# Fitting a minibinder to YceD

The surface this binder covers on YceD combines an exposed strand edge, a patch of aromatic and aliphatic side chains, and a few charged residues. The target, possibly a single domain, comes from the large ribosomal RNA subunit accumulation protein YceD of Xanthomonadales.

Target sequence: MVSARRSFQGSLPVAAMPRLCEVLASKEGLAQYELDFGRDEYGTAYLDVRVQAPLWLICQRSLEPFVMPVSLESRLGLIRSERDESALPAGYEPLLIGEDDKLSLLDVIEDELLLELPLIPINPDSELPEEVTRPPEEQVPADERPKNPFAVLRELKKT

Starting minibinder, 68 residues: SEREEKIKLMNEIMQVALEKGKYKIKPIGFDLENDEVYVILEDEDGNQIYISDNTPIEELKAILKAIQ

The two are predicted to dock like this:
Amino acid sequence: MVSARRSFQGSLPVAAMPRLCEVLASKEGLAQYELDFGRDEYGTAYLDVRVQAPLWLICQRSLEPFVMPVSLESRLGLIRSERDESALPAGYEPLLIGEDDKLSLLDVIEDELLLELPLIPINPDSELPEEVTRPPEEQVPADERPKNPFAVLRELKKT
Amino acid sequence: SEREEKIKLMNEIMQVALEKGKYKIKPIGFDLENDEVYVILEDEDGNQIYISDNTPIEELKAILKAIQ
């Protein structure tokens, strides 16, 4: 624990990340983070980011809020020009820094969390509303093929 | 080490500031040229406190005590 002692870890309220909150169903939650700055054997500066956060999203199947637990880990390679991106080792994501050589670590955490959000959130425990709320007598249509008794089938079903 | 102690104090200051709700953390920054990690706390009036891993340990301790 000697040379790369630039490790920061702690908790950050989800509410402190405004861009993230714009796309969440709720500002509740704490993100746990660990950030480590280092240089690899070729001198490339990197930032290792680990974040765990419970993020509230709206399920696009049920339209109800749910918590998506996010756990991410990335190594960001710090570059000063987009053309240097191709020189990064495998497994590094590019992070372009400005001419002042300063980073906002909170912006980095927020950016990484935003990248983990699915375009279409689905709660794996949800059920389609139509299956439950379909006109109950239903079924539908299906095979209900006219069976019999009816007919039954009710022309009243529709007109 | 002294740097490790400074980083620990900076983490404590940030967590207390967030818990009390009187401060925002504007950025946590890393100045690659000067090899310095820094934090800026801002109160509701816009007054800022700058701390870094080059801030003297006794000053960090005083800040931690003052915001509690």
């Amino acid at each position: 624990m000697v040379s790369a002692r630039r490790s920061f870890q702690g908790s950050l309220p989800v509410a402190a990340m405004p861009r993230l909150c714009e796309v969440l169903a709720s500002k509740e939650g704490l993100a746990q983070y660990e950030l480590d700055f280092g240089r690899d054997e070729y001198g490339t500066a990197y930032l290792d980011v680990r974040v765990q956060a419970p993020l509230w999203l709206i399920c696009q199947r049920s339209l109800e809020p749910f918590v998506m637990p996010v756990s991410l880990e990335s190594r960001l390679g710090l570059i000063r020009s987009e053309r240097d991106e191709s020189a990064l080792p495998a497994g590094y994501e590019p992070l372009l820094i400005g001419e002042d050589d300063k980073l906002s670590l909170l912006d980095v955490i927020e950016d990484e969390l935003l990248l983990e959000l699915p375009l279409i959130p689905i709660n794996p425990d949800s059920e389609l509303p139509e299956e439950v709320t379909r006109p109950p007598e239903e079924q539908v249509p299906a095979d209900e093929r006219p069976k019999n008794p009816f007919a039954v089938l009710r022309e009243l079903k529709k007109t | 080490s002294e740097r490790e102690e400074k980083i620990k104090l900076m983490n404590e200051i940030m967590q207390v500031a967030l818990e009390k709700g009187k401060y925002k953390i504007k950025p946590i920054g890393f100045d690659l040229e000067n090899d310095e990690v820094y934090v800026i706390l801002e109160d509701e009036d816009g007054n800022q406190i700058y701390i870094s891993d080059n801030t003297p340990i006794e000053e960090l301790k005083a800040i931690l005590k003052a915001i509690q």

The binder's first strand and the following loop form backbone hydrogen bonds with target L105, L103 and D101. Its first helix lies across target F8, S11 and P13, while binder D35 and D53 form salt bridges with target R6.

All structures and binding effects described here are computed, not measured in a laboratory. Each trial alters the current lead, the best design so far, and replacements always refer to binder residues.

## Trial 1: M10→W, M14→Y and I25→F

If the binder carried these three aromatic replacements, would it bind more strongly? No, binding is predicted to weaken.

Both methionines rest against target F8, and I25 against target L106. The variant has no reliable placement on the target. Larger rings may crowd these sites, though no single replacement can be blamed.

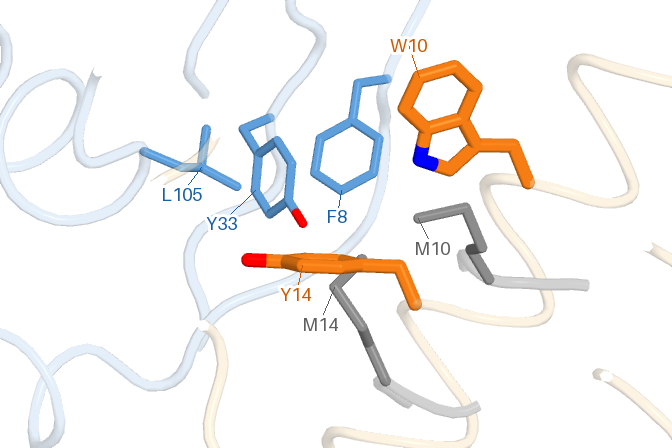
M14→Y and M10→W near target F8, Y33 and L105, with old side chains gray, new ones orange and target residues blue. Each close-up shows one of several predicted models, with close polar atoms joined by dashes; the discussion ignores those that don't recur across predictions.

## Trial 2: G29→E

Does G29→E make the binder less effective? Yes, according to the prediction.

The glycine, in the first strand, only grazes target L103 and S104. With glutamate there, the binding arrangement becomes uncertain, and the contacts do not reveal why.

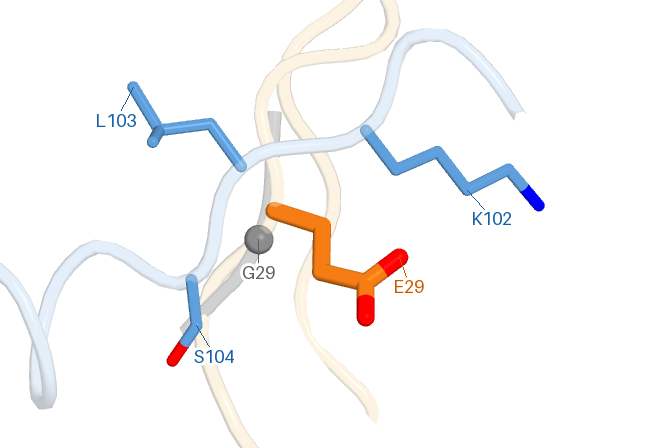
G29→E beside target K102, L103 and S104.

## Trial 3: E33→K

Suppose the current lead acquires E33→K: which way does binding move? Probably nowhere, as the prediction stays about level.

This loop glutamate sits near the like charge of target D101, and lysine settles against that aspartate. Reversing the charge looks attractive, but water may screen the interaction. The starting design remains the current lead.

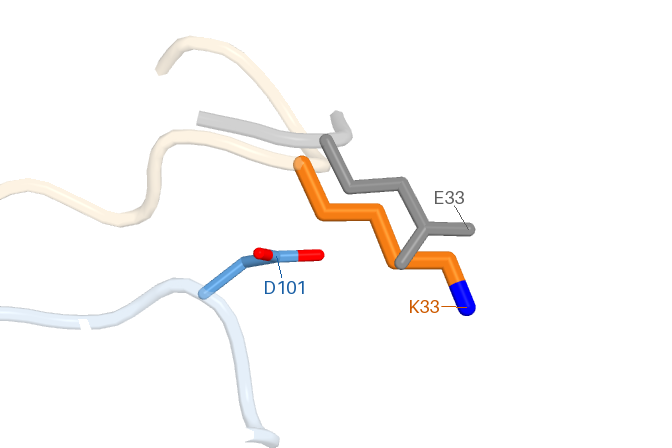
E33→K next to target D101.

## Trial 4: I28→W

If I28→W were the only difference, would binding stay the same? No, it is predicted to increase.

From the first strand, isoleucine touches target L105 and L106. Tryptophan keeps these contacts and the backbone bond to target L105, reaches target L12, Y33, L35 and I109, and adds a backbone bond to target L106. Its broad ring probably fills hydrophobic space that isoleucine leaves empty. The replacement is carried forward.

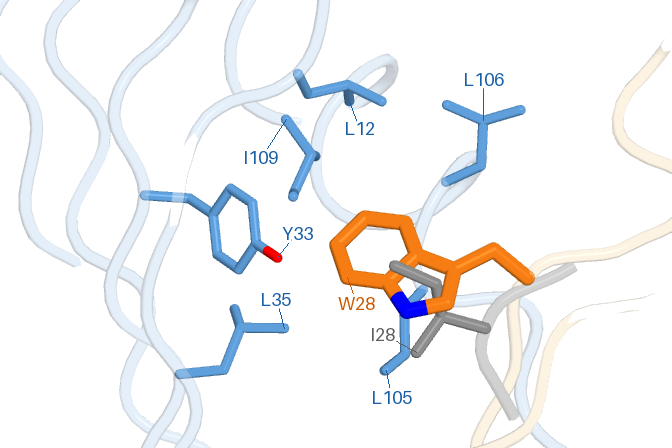
I28→W among target L12, Y33, L35, L105, L106 and I109.

## Trial 5: Q15→E, L18→E and W28→I

Would the binder hold more tightly with Q15→E, L18→E and W28→I? No, its modelled hold loosens.

In the current lead's helix, Q15 brushes target S11 and P13, and L18 meets target P13 and A16. The variant cannot be placed with confidence. Losing the tryptophan's packing and bringing charge to a nonpolar patch could both contribute.

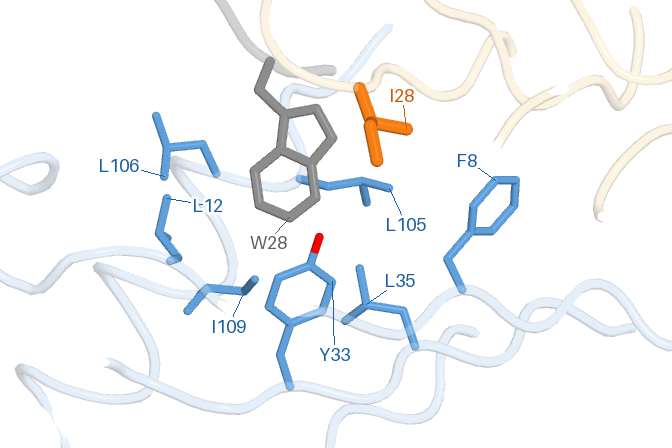
W28→I amid target F8, L12, Y33, L35, L105, L106 and I109.

## Trial 6: I7→L, G29→E and D53→E

Do these replacements together make the binder less effective? No, it is predicted to be far more effective.

Binder L7 lies against target F8, as isoleucine does. E29 packs along target K102, L103 and S104, where glycine offers little, and E53 keeps the salt bridge to target R6 while also leaning on it. Elsewhere, binder R3 gains a hydrogen bond to the backbone of target R5, and binder W28 loses its bond to target L106.

All three replacements are kept and share the credit. Since G29→E alone hurts the starting design, its effect may depend on W28 or on the accompanying changes.

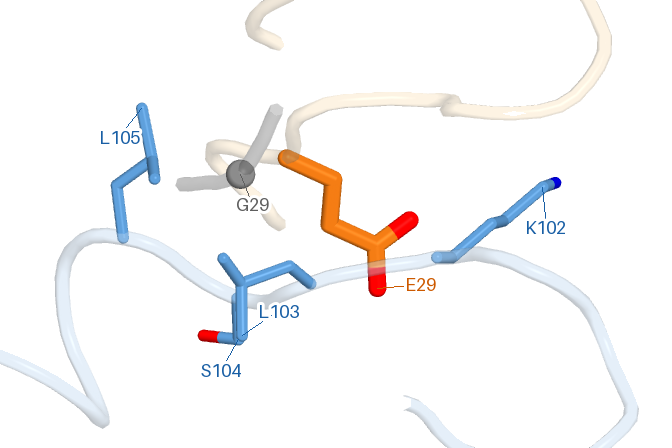
G29→E along target K102, L103, S104 and L105.

## Trial 7: F30→R

If the current lead takes on F30→R, where does binding go? Sharply downward, the prediction says.

F30 contacts target V2 and F37 while its backbone pairs with target L103. Arginine leaves no dependable bound arrangement, plausibly because its charge is costly to bury among hydrophobic groups.

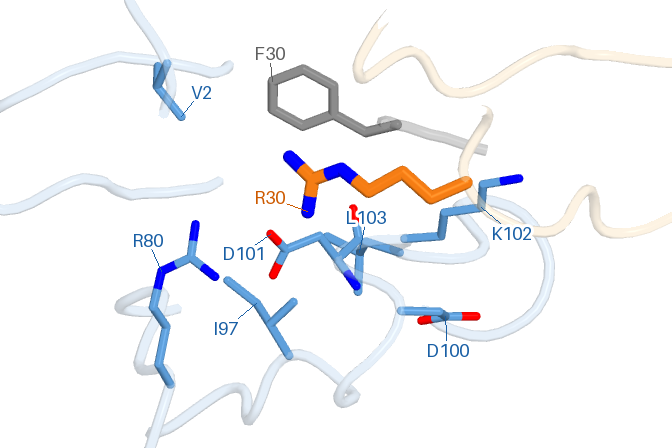
F30→R laid onto the earlier design's pose, near target V2, R80, D101 and L103.

## Trial 8: E33→K

With E33→K as the sole change to the current lead, would binding remain the same? Yes, it is expected to stay about the same.

Lysine removes the like-charge pairing with target D101 but now hardly reaches that residue. Charge here again seems to matter little, and E33 stays.

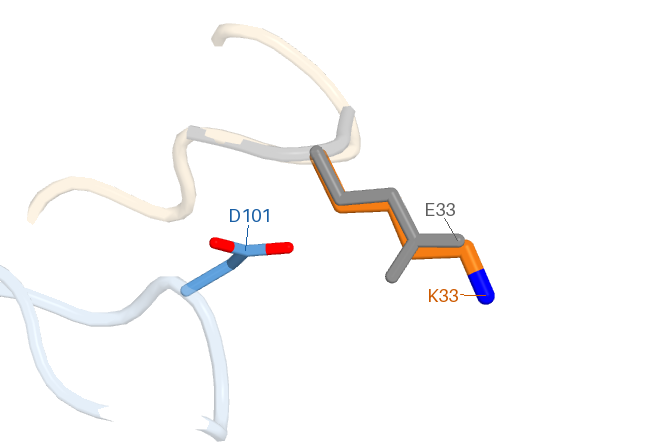
E33→K near target D101.

## Trial 9: L18→I, I25→F and F30→N

Would carrying these three replacements strengthen binding? No, predicted binding is much weaker.

The binder sits differently. Position 18 moves from target P13 to target L12, Y33, L105 and L106, and position 25 leaves target L106 to pair with the backbone of target L103. N30 has no consistent contact. Losing the phenylalanine may unseat the strand, but this trial cannot separate the causes.

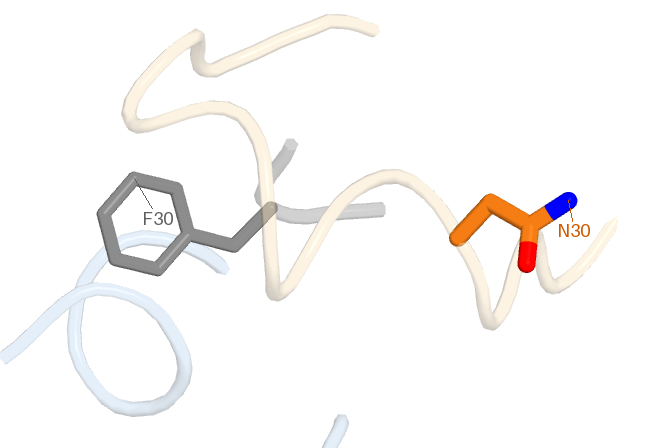
F30→N with the old binder laid onto the new pose and no target residue close enough to draw.

## Trial 10: W28→I

Does W28→I alone leave the binder less effective? Yes, far less effective in the prediction.

The tryptophan nestles among target F8, Y33, L35, L105, L106 and I109, and without it no convincing complex emerges. The replacements from trial 6 apparently cannot make up for this anchor.

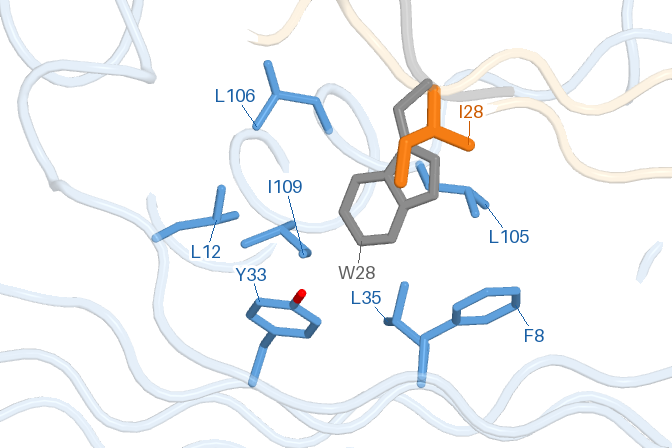
W28→I laid onto the earlier design's pose, among target F8, Y33, L35, L105, L106 and I109.

## Trial 11: L18→V

Should the current lead acquire L18→V, which direction would binding take? Upward, by the computed result.

Leucine touches target P13, whereas valine also meets target A15 and A16. The shorter side chain may let the helix settle more snugly. Binder N11 also shifts, leaving target F8 and gaining hydrogen bonds to target Y33 and the backbone of target S11. V18 joins the current lead.

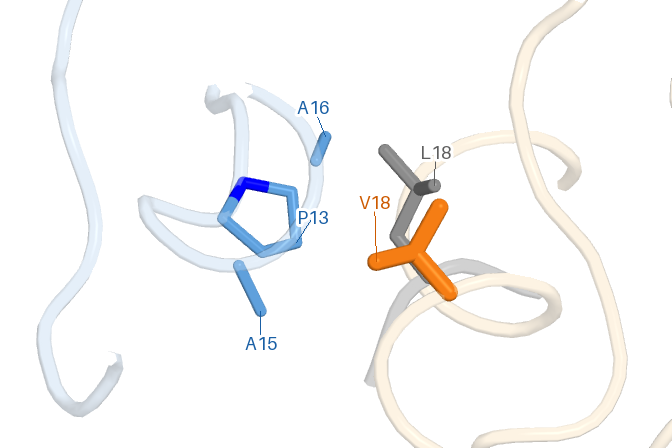
L18→V by target P13, A15 and A16, with the old binder laid onto the new pose.

## Trial 12: L32→H

Would binding be unchanged if L32→H were the only difference? No, it is predicted to fall steeply.

This loop leucine rests on target M1 and K102, and its backbone bonds to target D101. The histidine variant's position is unresolved. A rigid, more polar ring may be a poor fit where the strand pairing ends.

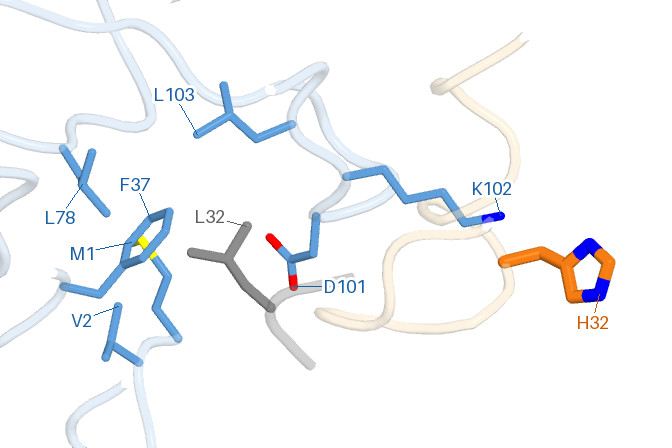
L32→H laid onto the earlier design's pose, near target M1, F37, L78, D101 and K102.

## Trial 13: V18→Y

If the binder carried V18→Y, would binding get stronger? No, modelled binding weakens greatly.

Tyrosine keeps target P13 and reaches target L12, but gives up target A15 and A16. Binder N11 also loses its bond to target S11. The bulky ring probably displaces the helix from the seat that valine allows.

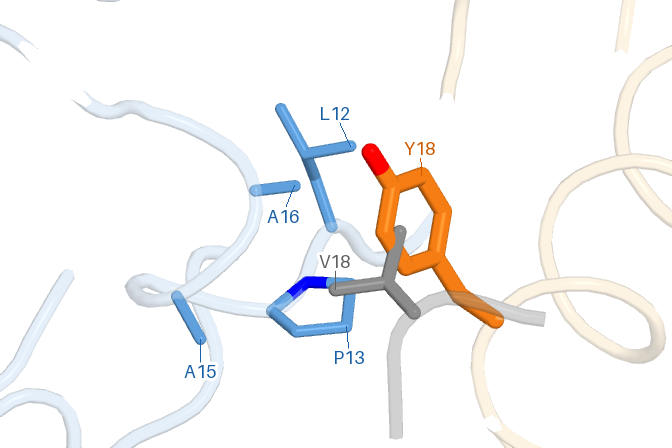
V18→Y beside target L12, P13, A15 and A16.

## Trial 14: L7→F, E29→F and L32→V

Do these replacements render the binder less effective? Yes, the predicted loss is large.

Binder F7 still meets target F8, but F29 retains only target K102. V32 loses the leucine's packing and its backbone bond to target D101, merely skimming target R80. The contacts suggest trouble along the strand and loop, without isolating one replacement.

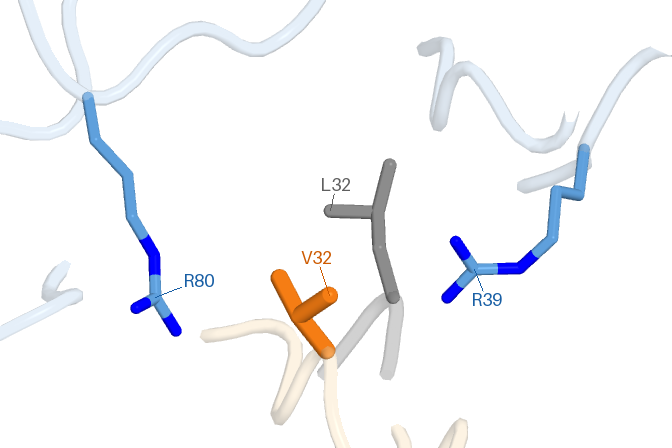
L32→V near target R39 and R80, with the old binder laid onto the new pose.

## Trial 15: E33→G

Which way would binding move if the current lead acquired E33→G? Hardly at all, as modelled.

Glycine removes the negative charge near target D101 and makes only glancing contact. Together with the lysine trials, this suggests that the side chain contributes little. E33 is retained.

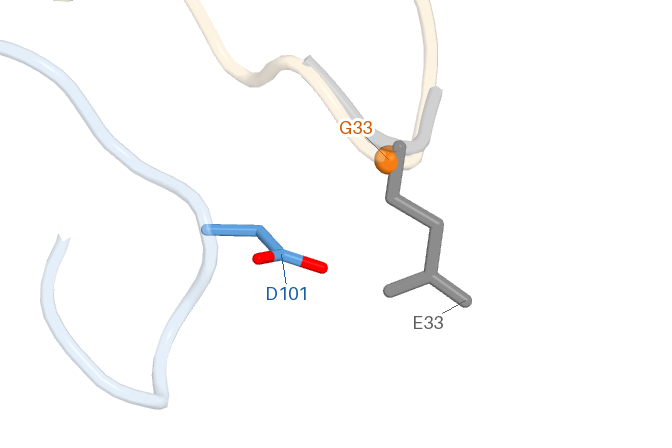
E33→G beside target D101.

## Trial 16: D31→L

If only D31→L were changed, would binding hold steady? No, it is expected to decrease.

Both side chains lie against target K102, but leucine cannot complement the lysine's positive charge, which may explain the loss. Contacts also shift along the helix, where binder N11 trades its hydrogen bonds with target S11 and Y33 for one to the backbone of target Q9.

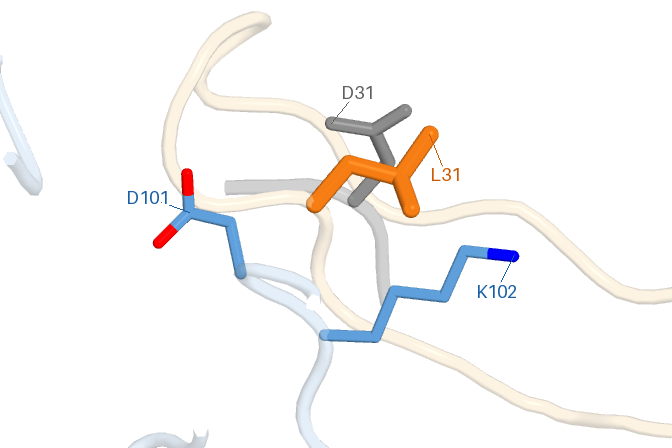
D31→L next to target D101 and K102.

## Trial 17: I25→M

Would I25→M give the binder a stronger grip? No, the predicted grip is far weaker.

Isoleucine presses against target L106, while methionine scarcely reaches target L12, and binder Q15 loses contact with target L30. Hydrophobicity alone seems insufficient here: isoleucine's branched shape, which suits strands, may be what holds the packing.

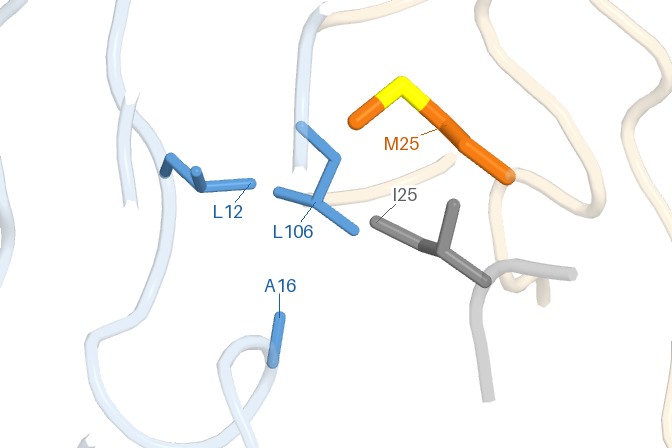
I25→M near target L12, A16 and L106.

## Trial 18: E29→F

Does E29→F by itself make the binder less effective? Yes, computed binding drops by a wide margin.

Glutamate spans target K102, L103 and S104, whereas phenylalanine keeps only the serine. The target's lysine and serine plausibly suit a flexible acidic neighbor better than an aromatic ring.

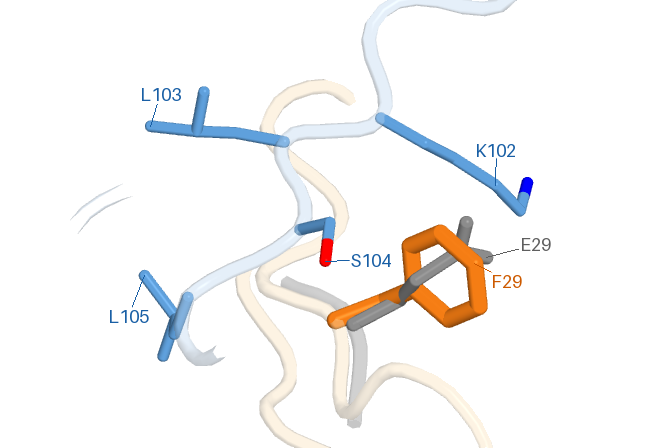
E29→F alongside target K102, L103, S104 and L105.

## What YceD wants from a binder

The best design overall comes from trial 11. It carries I7→L, L18→V, I28→W, G29→E and D53→E, has a confidently modelled interface, and is predicted to bind far better than the start.

Final sequence: SEREEKLKLMNEIMQVAVEKGKYKIKPWEFDLENDEVYVILEDEDGNQIYISENTPIEELKAILKAIQ

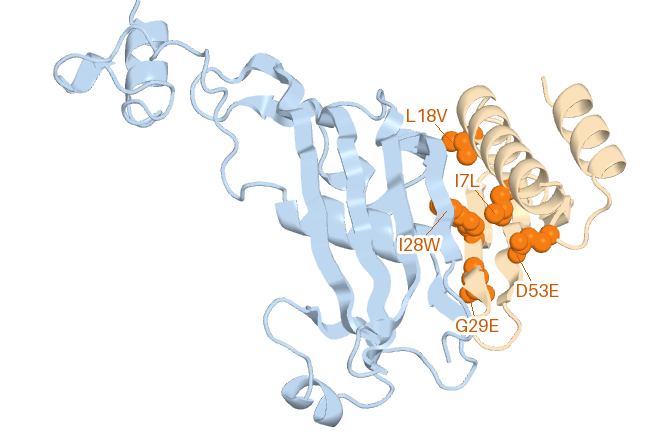
The final complex, with the target pale blue, the binder pale orange and side chains that differ from the start as orange spheres.

The predictions favor a binder strand and loop paired with the backbone of target D101, L103 and L105 and secured by hydrophobic side chains. On the binder, that means tryptophan at 28 reaching toward target Y33 and I109, phenylalanine at 30 against target F37, isoleucine at 25 and leucine at 32. Between these anchors, they favor acidic residues at 29 and 31 beside target K102, although glutamate at 29 succeeds only in the company of other replacements.

In the binder's helix, they favor compact valine at 18 against target P13, A15 and A16. Binder L7 on target F8 and binder E53 by target R6 belong to the best combination, but neither is tested alone. Binder position 33 accepts glutamate, lysine or glycine about equally.

The predictions argue against shrinking the binder's W28 to isoleucine, placing arginine at 30 or histidine at 32, using methionine at 25 or leucine at 31, and adding aromatic bulk at 18 or 29.